# Mutating a minibinder against a DinB-like protein

The target was a DinB-like domain-containing protein from Paenibacillus.

Target sequence: MNDMPEKLAPMCELIDEVKALADIPEDQWTGAIAEGKWSPQEIIGHMMLWDKHFLEHAIRPMAAKEPMDMPKVELDEFNRKAAAYARSQGRQELIDQTVHWREQIIGELKRIPEEEYATEYSTGSGKLSVDEYLADFYWHDRHHMNQIHHYIANGHK

Starting minibinder: GYESKNVRVEEEYDENGEVKLYHVYWKDKKGEDRSAVLDAKDESASMFIIMLKFFGSEVEKELFQ

Co-folded model of the target and the binder:
């Protein structure tokens, strides 16, 4: 396993959490967490496709010391497409993809020396460091996984 | 609470301790103060906050009333 720098360990927490979703009932996996909202399936697809997007347009350029070329994104459209993609996938296939992309991110970040994690890289109209990315994506992970865990805990009452 | 160089987010919780609203404050390219209140159940809210922090006021999002 993991010869993991301490700062990267929080990003790994998602991996086991997502794998554990293989074991929940199908009606929870595909059931909306609240009326008109996403299911765990759709939430995982959303997280996965944002991981893939950031890997390609931010993380890999940072590791390569190259300029970022982050495309403009209409957020609601991106998220609708991610949810639709998730619904098209089998559960284990979606879980495997999610783990794959997160592992790719962690692998790329390992290639960046830890003393550079505070270095700011231009995003064009803003700035990004590894430290900021880690903090924000950990917050994002917890936001969604808390939603899923509360839904699972409350949905069987 | 979460804060970055140009963006501050304050969480408002419901009676059950769940985040209900995000109160988001930032400065635009002209240095003027901007704010928004986002429903935490808006599936795009969390990523809007992240993208705003990284890319500033050029983030595109359709806000619902």
């Amino acid at each position: 396993m993991n010869d993991m720098p301490e700062k990267l360990a929080p990003m790994c927490e998602l991996i086991d959490e997502v794998k554990a979703l293989a074991d929940i009932p199908e009606d929870q996996w595909t059931g909306a967490i609240a009326e008109g909202k996403w299911s765990p399936q759709e939430i995982i697809g959303h997280m996965m496709l944002w991981d893939k997007h950031f890997l390609e347009h931010a993380i890999r350029p940072m590791a390569a010391k190259e300029p970022m070329d982050m495309p403009k994104v209409e957020l609601d459209e991106f998220n609708r497409k991610a949810a639709a993609y998730a619904r098209s996938q089998g559960r284990q296939e979606l879980i495997d993809q999610t783990v794959h992309w997160r592992e790719q991110i962690i692998g790329e970040l390992k290639r960046i020396p830890e003393e550079e994690y505070a270095t700011e890289y231009s995003t064009g109209s803003g700035k990004l460091s590894v430290d900021e990315y880690l903090a924000d994506f950990y917050w994002h992970d917890r936001h969604h996984m808390n939603q899923i865990h509360h839904y699972i805990a409350n949905g069987h009452k | 609470g979460y804060e970055s160089k140009n963006v501050r987010v304050e969480e408002e919780y419901d009676e059950n301790g769940e985040v209900k609203l995000y109160h988001v404050y930032w400065k635009d390219k002209k240095g003027e103060d901007r704010s928004a209140v986002l429903d935490a159940k808006d599936e795009s809210a969390s990523m809007f906050i992240i993208m705003l922090k990284f890319f500033g006021s050029e983030v595109e999002k359709e806000l619902f009333q």

All structures and binding outcomes here were predicted computationally, not measured in the laboratory.

## Trial 1: F55A

The mutation F55A, in the binder's first helix, left computed binding about the same. Phe55 had rested against target Met70 and Thr123. Alanine gave up those contacts but kept the backbone hydrogen bond to target Ser125, suggesting that the ring contributed little. The starting design remained the parent, the best design so far and the basis for the next trial.

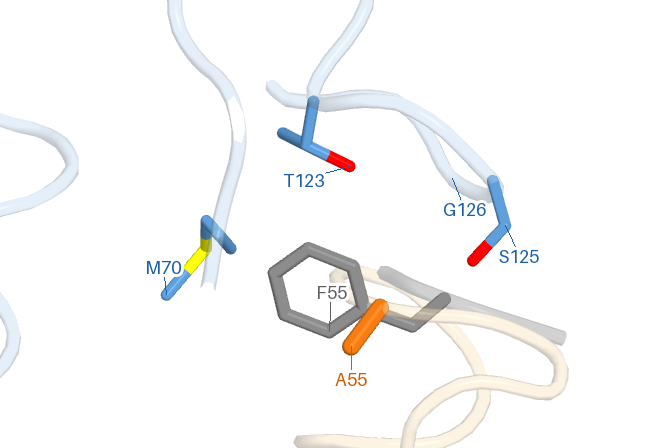
F55A near target Met70, Thr123 and Ser125, with the old side chain in gray, the new one in orange and target residues in blue. Each close-up shows one of several predicted models, with close polar atoms joined by dashes; the discussion ignores those that don't recur across predictions.

## Trial 2: D42Y

Computed binding held steady with the loop mutation D42Y, which was not kept. Binder Asp42 had sat close to the like charge of target Asp76, whereas tyrosine lay against that residue and hydrogen-bonded to it. However, backbone hydrogen bonds from binder Glu60 and Glu62 to target Leu75 and Asp76 disappeared, perhaps cancelling the benefit.

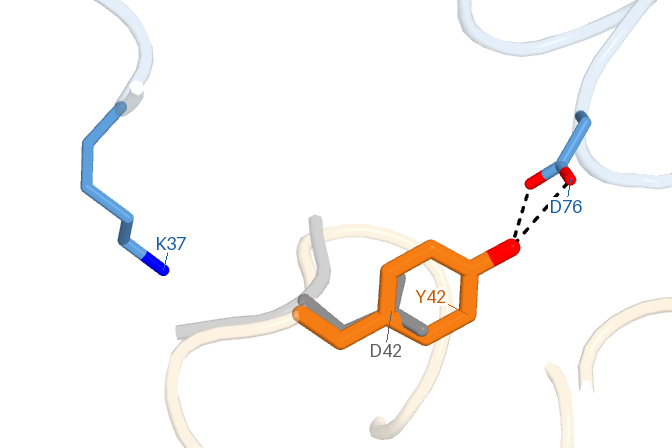
D42Y beside target Lys37 and Asp76.

## Trial 3: K53R

K53R, in the first helix, made no appreciable difference to computed binding, and the parent stayed. Arginine preserved the positive charge and reproduced lysine's salt bridge to target Asp136. Elsewhere, binder Lys5 gained a salt bridge to target Glu120, while binder Glu43 lost its hydrogen bond to the backbone of target Trp38.

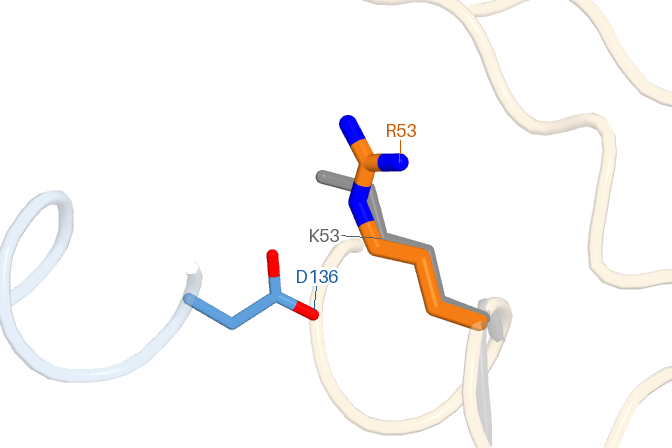
K53R with target Asp136.

## Trial 4: F54I

With F54I, also in the first helix, computed binding went up, and the variant became the parent. The binder's phenylalanine had contacted the target's own Phe54 along with Leu128, Glu132, Tyr133 and Asp136. Isoleucine retained the hydrophobic contacts with target Phe54 and Leu128, and its backbone traded a hydrogen bond to target Thr123 for one to the backbone of target Lys127.

The smaller, branched side chain may have let the helix settle more closely against this target loop. Contacts also shifted farther away, including a new backbone hydrogen bond from binder Ala40 to target Gln147, so the benefit need not have been purely local.

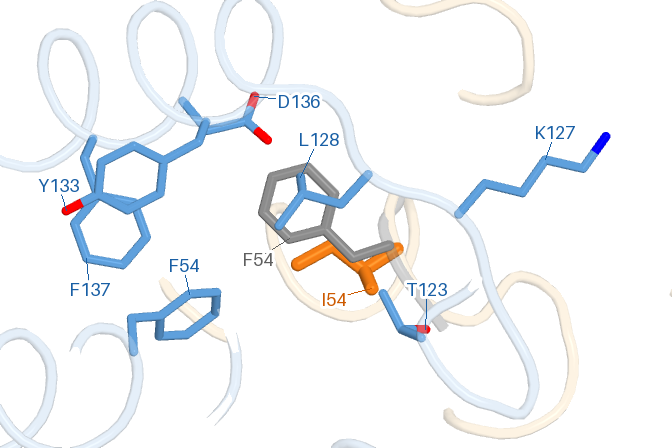
Binder mutation F54I among target Phe54, Thr123, Lys127 and Leu128.

## Trial 5: E43K

Reversing a loop charge with E43K left computed binding level, and the mutation was dropped. Like glutamate, lysine leaned on target Trp38, and it also reached target Lys37. Both side chains have a hydrocarbon stem that can lie against an aromatic ring, which may have mattered more than the charge at the tip.

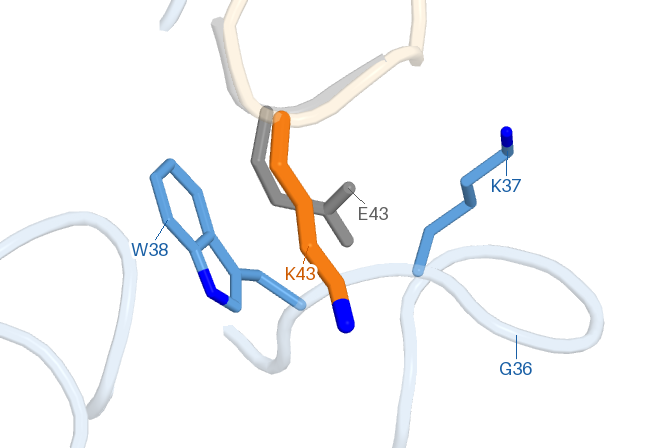
E43K next to target Gly36, Lys37 and Trp38.

## Trial 6: K5Y

The loop mutation K5Y produced no real change in computed binding and was not adopted. Binder Lys5 had formed salt bridges with target Glu120 and Glu132, while tyrosine simply rested against Glu132. Salt bridges compete with hydration, which may explain why these could be exchanged at little cost.

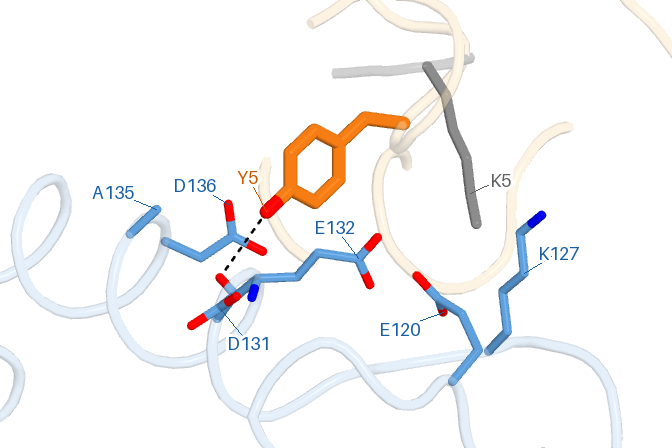
K5Y near target Glu120, Lys127 and Glu132.

## Trial 7: I50V

Computed binding stayed much the same after I50V, in the first helix, so the parent kept isoleucine. Ile50 had nestled against target Asp136, Phe137, Trp139 and His140. Valine, one carbon smaller, still met the aromatic residues but no longer reached Asp136. Although the salt bridge from binder Lys53 to target Asp136 was among several other losses, a compact, branched side chain appeared sufficient.

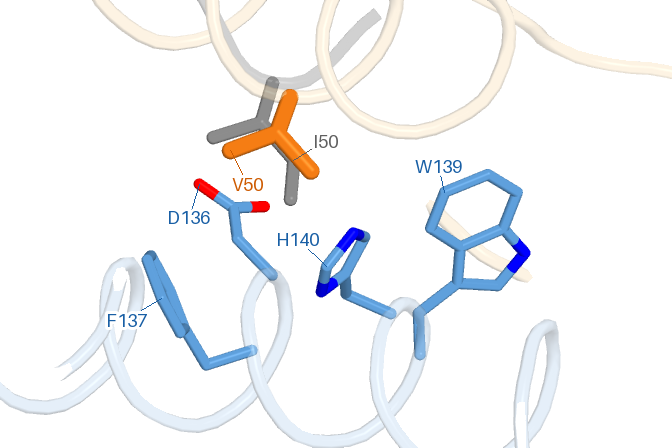
I50V against target Asp136, Phe137, Trp139 and His140.

## Trial 8: I50Y

I50Y sent computed binding sharply down and was rejected. The binder could no longer be placed reliably on the target, so no new contacts could be assigned. The space bounded by target Asp136, Phe137, Trp139 and His140 had accepted isoleucine and valine, and probably could not accommodate a large ring with a polar tip.

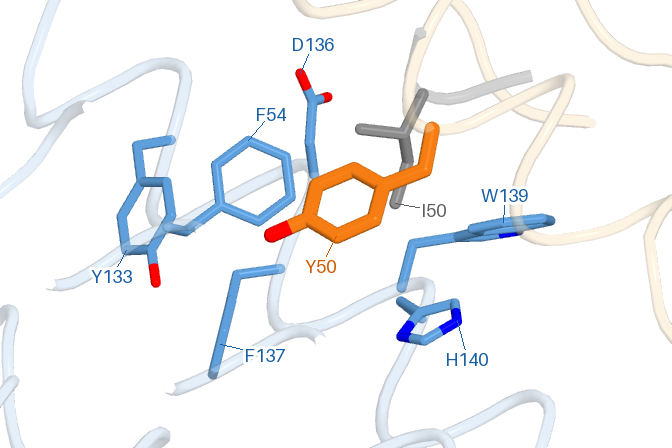
I50Y with target Tyr133, Asp136, Phe137, Trp139 and His140.

## Trial 9: I50H

With I50H, computed binding again went far down, and Ile50 was retained. No dependable arrangement of the complex emerged. Histidine is smaller than tyrosine but is likewise flat and partly polar. Together, the substitutions suggested that the patch around target Phe137 and Trp139 preferred a compact aliphatic group.

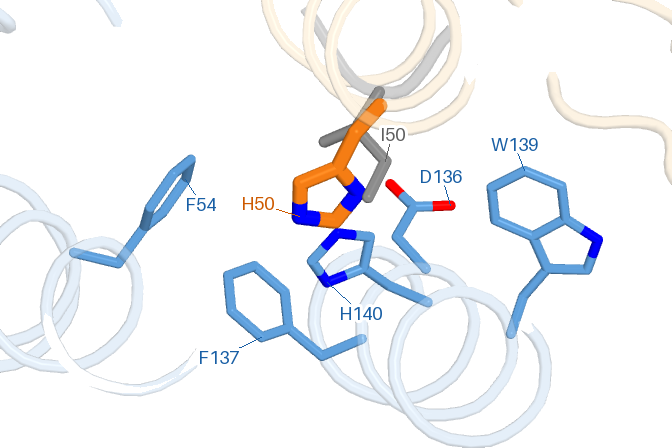
I50H amid target Phe54, Asp136, Phe137, Trp139 and His140.

## Trial 10: D42L

Computed binding went down with D42L, which was discarded. In this parent, the binder's loop residue Asp42 formed a salt bridge with target Lys37, a residue that leucine only grazed. Losing the charge pair was a plausible cause. Tyrosine had been tolerated here, but in the starting design, where there was no such bridge to lose.

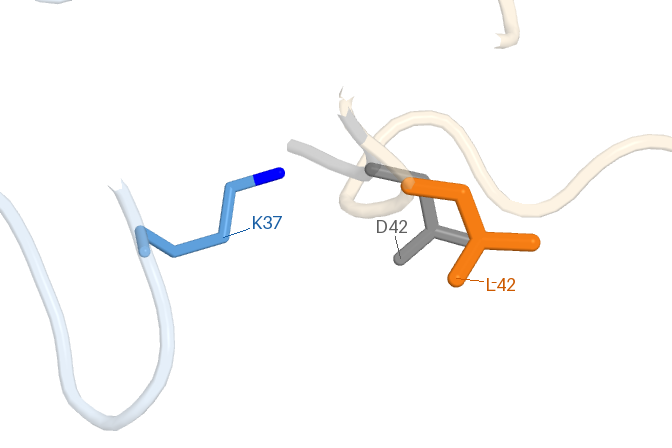
D42L beside target Lys37.

## Trial 11: F55Y

Adding a hydroxyl group through F55Y had little effect on computed binding, and the parent was unchanged. Binder Phe55 had touched target Met70 and Ser125, whereas tyrosine lay along target Ser125 and Gly126. As with alanine earlier, contact with Met70 seemed dispensable, pointing to a permissive position on the helix.

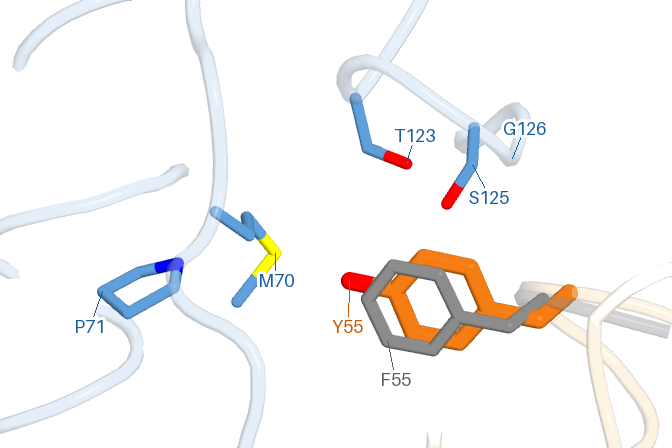
F55Y near target Met70, Ser125 and Gly126.

## Trial 12: E43W

E43W moved computed binding neither clearly up nor down and was set aside. Tryptophan maintained the binder loop's contact with target Trp38 and extended to target Asn79, to which its backbone also hydrogen-bonded. Acidic, basic and aromatic residues had now fared alike at this position, so covering more of the target here brought no evident advantage.

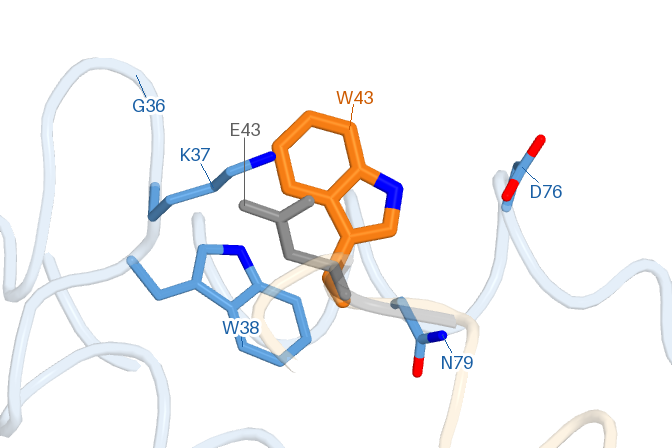
E43W with target Lys37, Trp38 and Asn79.

## Trial 13: D39E

D39E, in the binder's fourth strand, brought computed binding down and was not kept. Aspartate had only brushed target Lys37, and the longer glutamate found no consistent partner, so the local contacts explained little. The cost may have been indirect: binder Ala40 and Ser46 lost hydrogen bonds to target Gln147 and His144, and binder Lys41 lost contact with target Ala34.

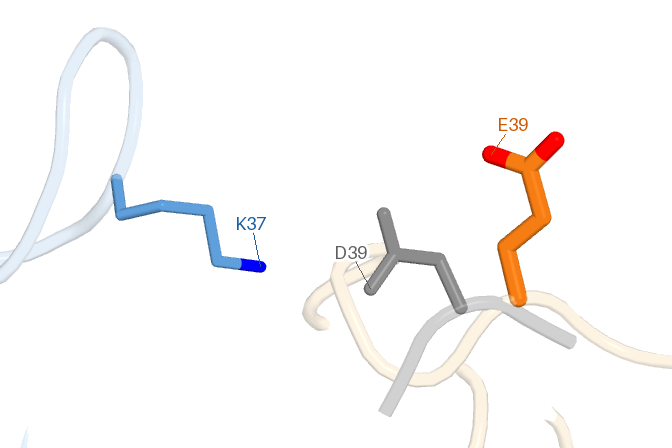
D39E with target Lys37.

## Trial 14: E18S

After the loop mutation E18S, computed binding was essentially unchanged, and the parent stood. Binder Glu18 had lain against target His150 and hydrogen-bonded to it, while the shorter serine scarcely reached it. Either that interaction was minor or gains elsewhere offset its loss, among them a salt bridge from binder Asp39 to target Lys37.

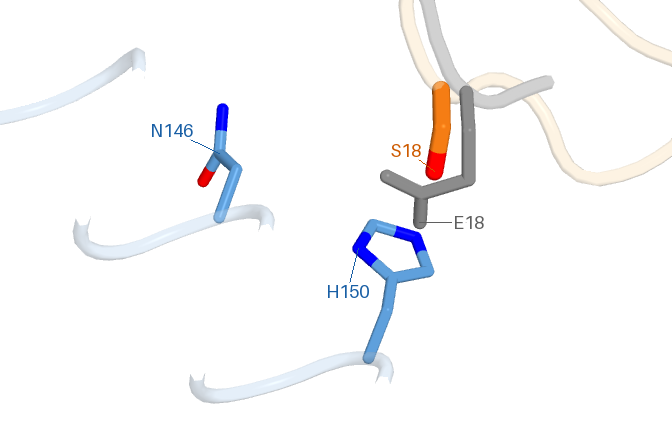
E18S near target Asn146 and His150.

## Trial 15: K41H

K41H roughly matched the parent in computed binding and was not carried forward. Lysine in this binder loop had contacted target Ala34 and Lys37, and histidine contacted target Ile33 and Lys37. One surface contact thus replaced a similar one, with no apparent need for lysine's full positive charge.

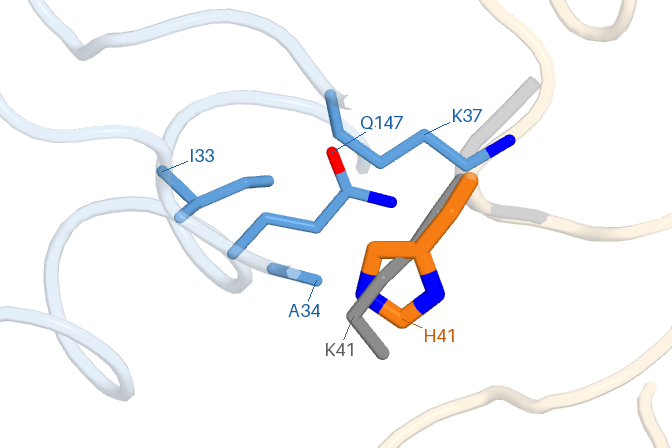
K41H alongside target Ile33, Ala34 and Lys37.

## Trial 16: M47P

Computed binding went steeply down with M47P, in the first helix, and the mutation was rejected. Binder Met47 had fitted against target Trp50 and His140, but the proline variant yielded no trustworthy placement. Proline lacks both methionine's flexible reach and the backbone NH used in helical hydrogen bonding. It may therefore have removed hydrophobic contact, distorted the helix, or done both.

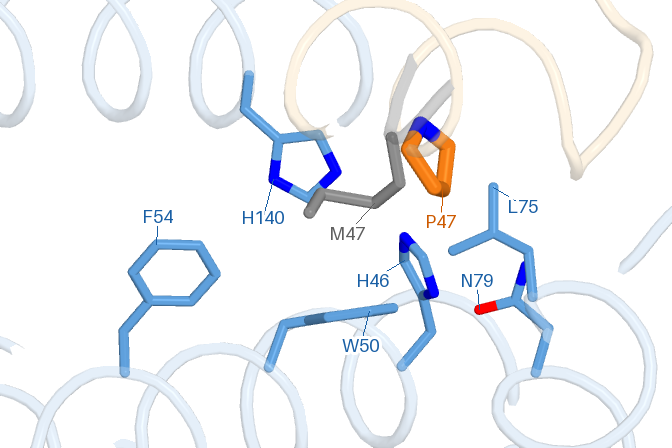
M47P among target His46, Trp50, Phe54 and His140.

## Trial 17: I49W

I49W, in the same helix, drove computed binding far down, so the parent kept Ile49. Both side chains touched target Trp139, but the surroundings changed. Binder Tyr22 lost contact with Trp139, binder Glu18 no longer rested on target His150, and binder Ala40 lost its hydrogen bond to target Gln147. The bulky indole may have shifted the binder, at a cost that new contacts, such as binder Lys53 against target Glu132, did not repay.

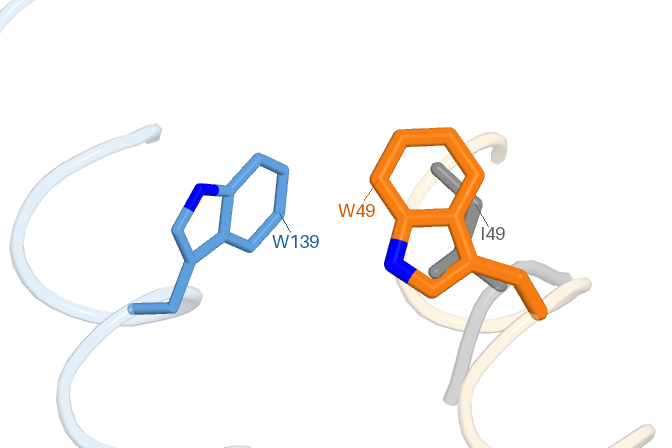
I49W next to target Trp139.

## Trial 18: K53R

When K53R was made in the parent carrying F54I, computed binding went up, and this variant became the new parent. Lysine had formed a salt bridge with target Asp136 alone. Arginine, with its broad guanidinium group, bridged to both Glu132 and Asp136 and lay against them. Binder Tyr2 also gained contact with target Ala135 and Asp136, although binder Ala40 and Lys41 lost contacts.

The same mutation had been neutral in trial 3, when the binder still had Phe54, which in the starting design touched these same acidic residues. Replacing that ring with isoleucine may have given arginine access to Glu132.

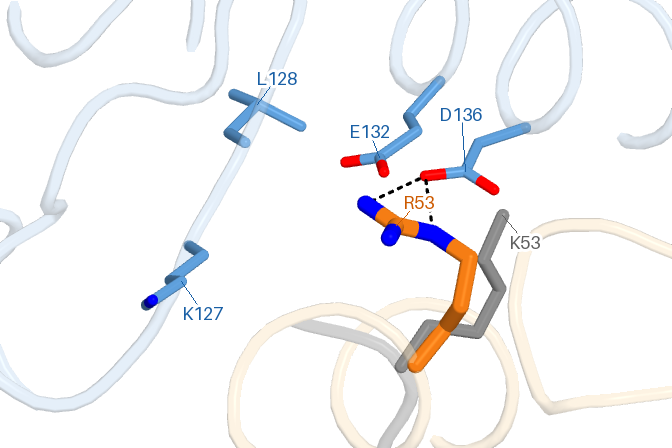
K53R with target Lys127, Leu128, Glu132 and Asp136.

## Trial 19: I49K

With I49K, computed binding went down by a large margin, and the mutation was discarded. Binder Ile49 made only glancing contact with target Trp139 in this parent, yet the lysine variant had no reliable bound position. Direct contacts did not account for so large an effect. Given the result with tryptophan, a medium-sized hydrophobic residue may have been needed to seat the helix against the rest of the binder.

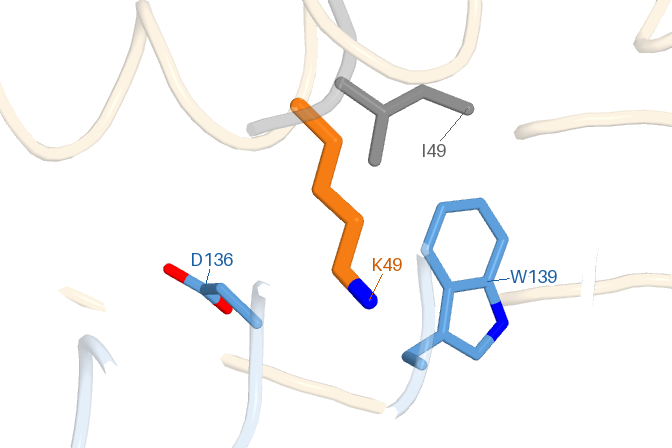
I49K near target Asp136 and Trp139.

## The resulting design and the target's preferences

The best design carried F54I and K53R, and its computed binding was far above that of the starting design, with a confidently predicted interface.

Final sequence: GYESKNVRVEEEYDENGEVKLYHVYWKDKKGEDRSAVLDAKDESASMFIIMLRIFGSEVEKELFQ

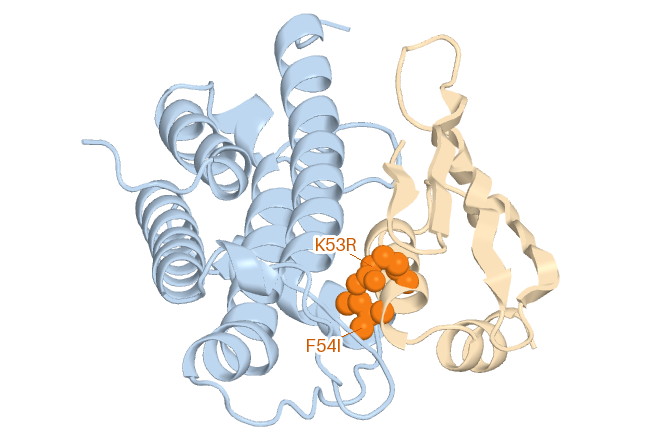
The final complex, with the target in pale blue, the binder in pale orange and the side chains changed by K53R and F54I as orange spheres.

The predictions favored a binder whose first helix presented closely fitting hydrophobic side chains to target Trp50, Phe54, Phe137, Trp139 and His140. On the binder, this meant methionine at position 47, isoleucine or valine at 50, and isoleucine at both 49 and 54. Beside this core, arginine was favored at 53 to pair with target Glu132 and Asp136, but only once Ile54 was present. Binder Tyr2, Tyr22, Ser44, Ser46, Phe48 and Met51 also lined the modelled interface, although no trial tested them.

The predictions disfavored tyrosine or histidine at binder position 50, proline at 47, and tryptophan or lysine at 49. Less severely, they disfavored replacing Asp39 with glutamate, or Asp42 with leucine where it paired with target Lys37. Binder positions 5, 18, 41, 43 and 55 tolerated the substitutions tried without improving. Computed binding thus responded most to shape and charge along the first helix, and little to extra contacts in the surrounding loops.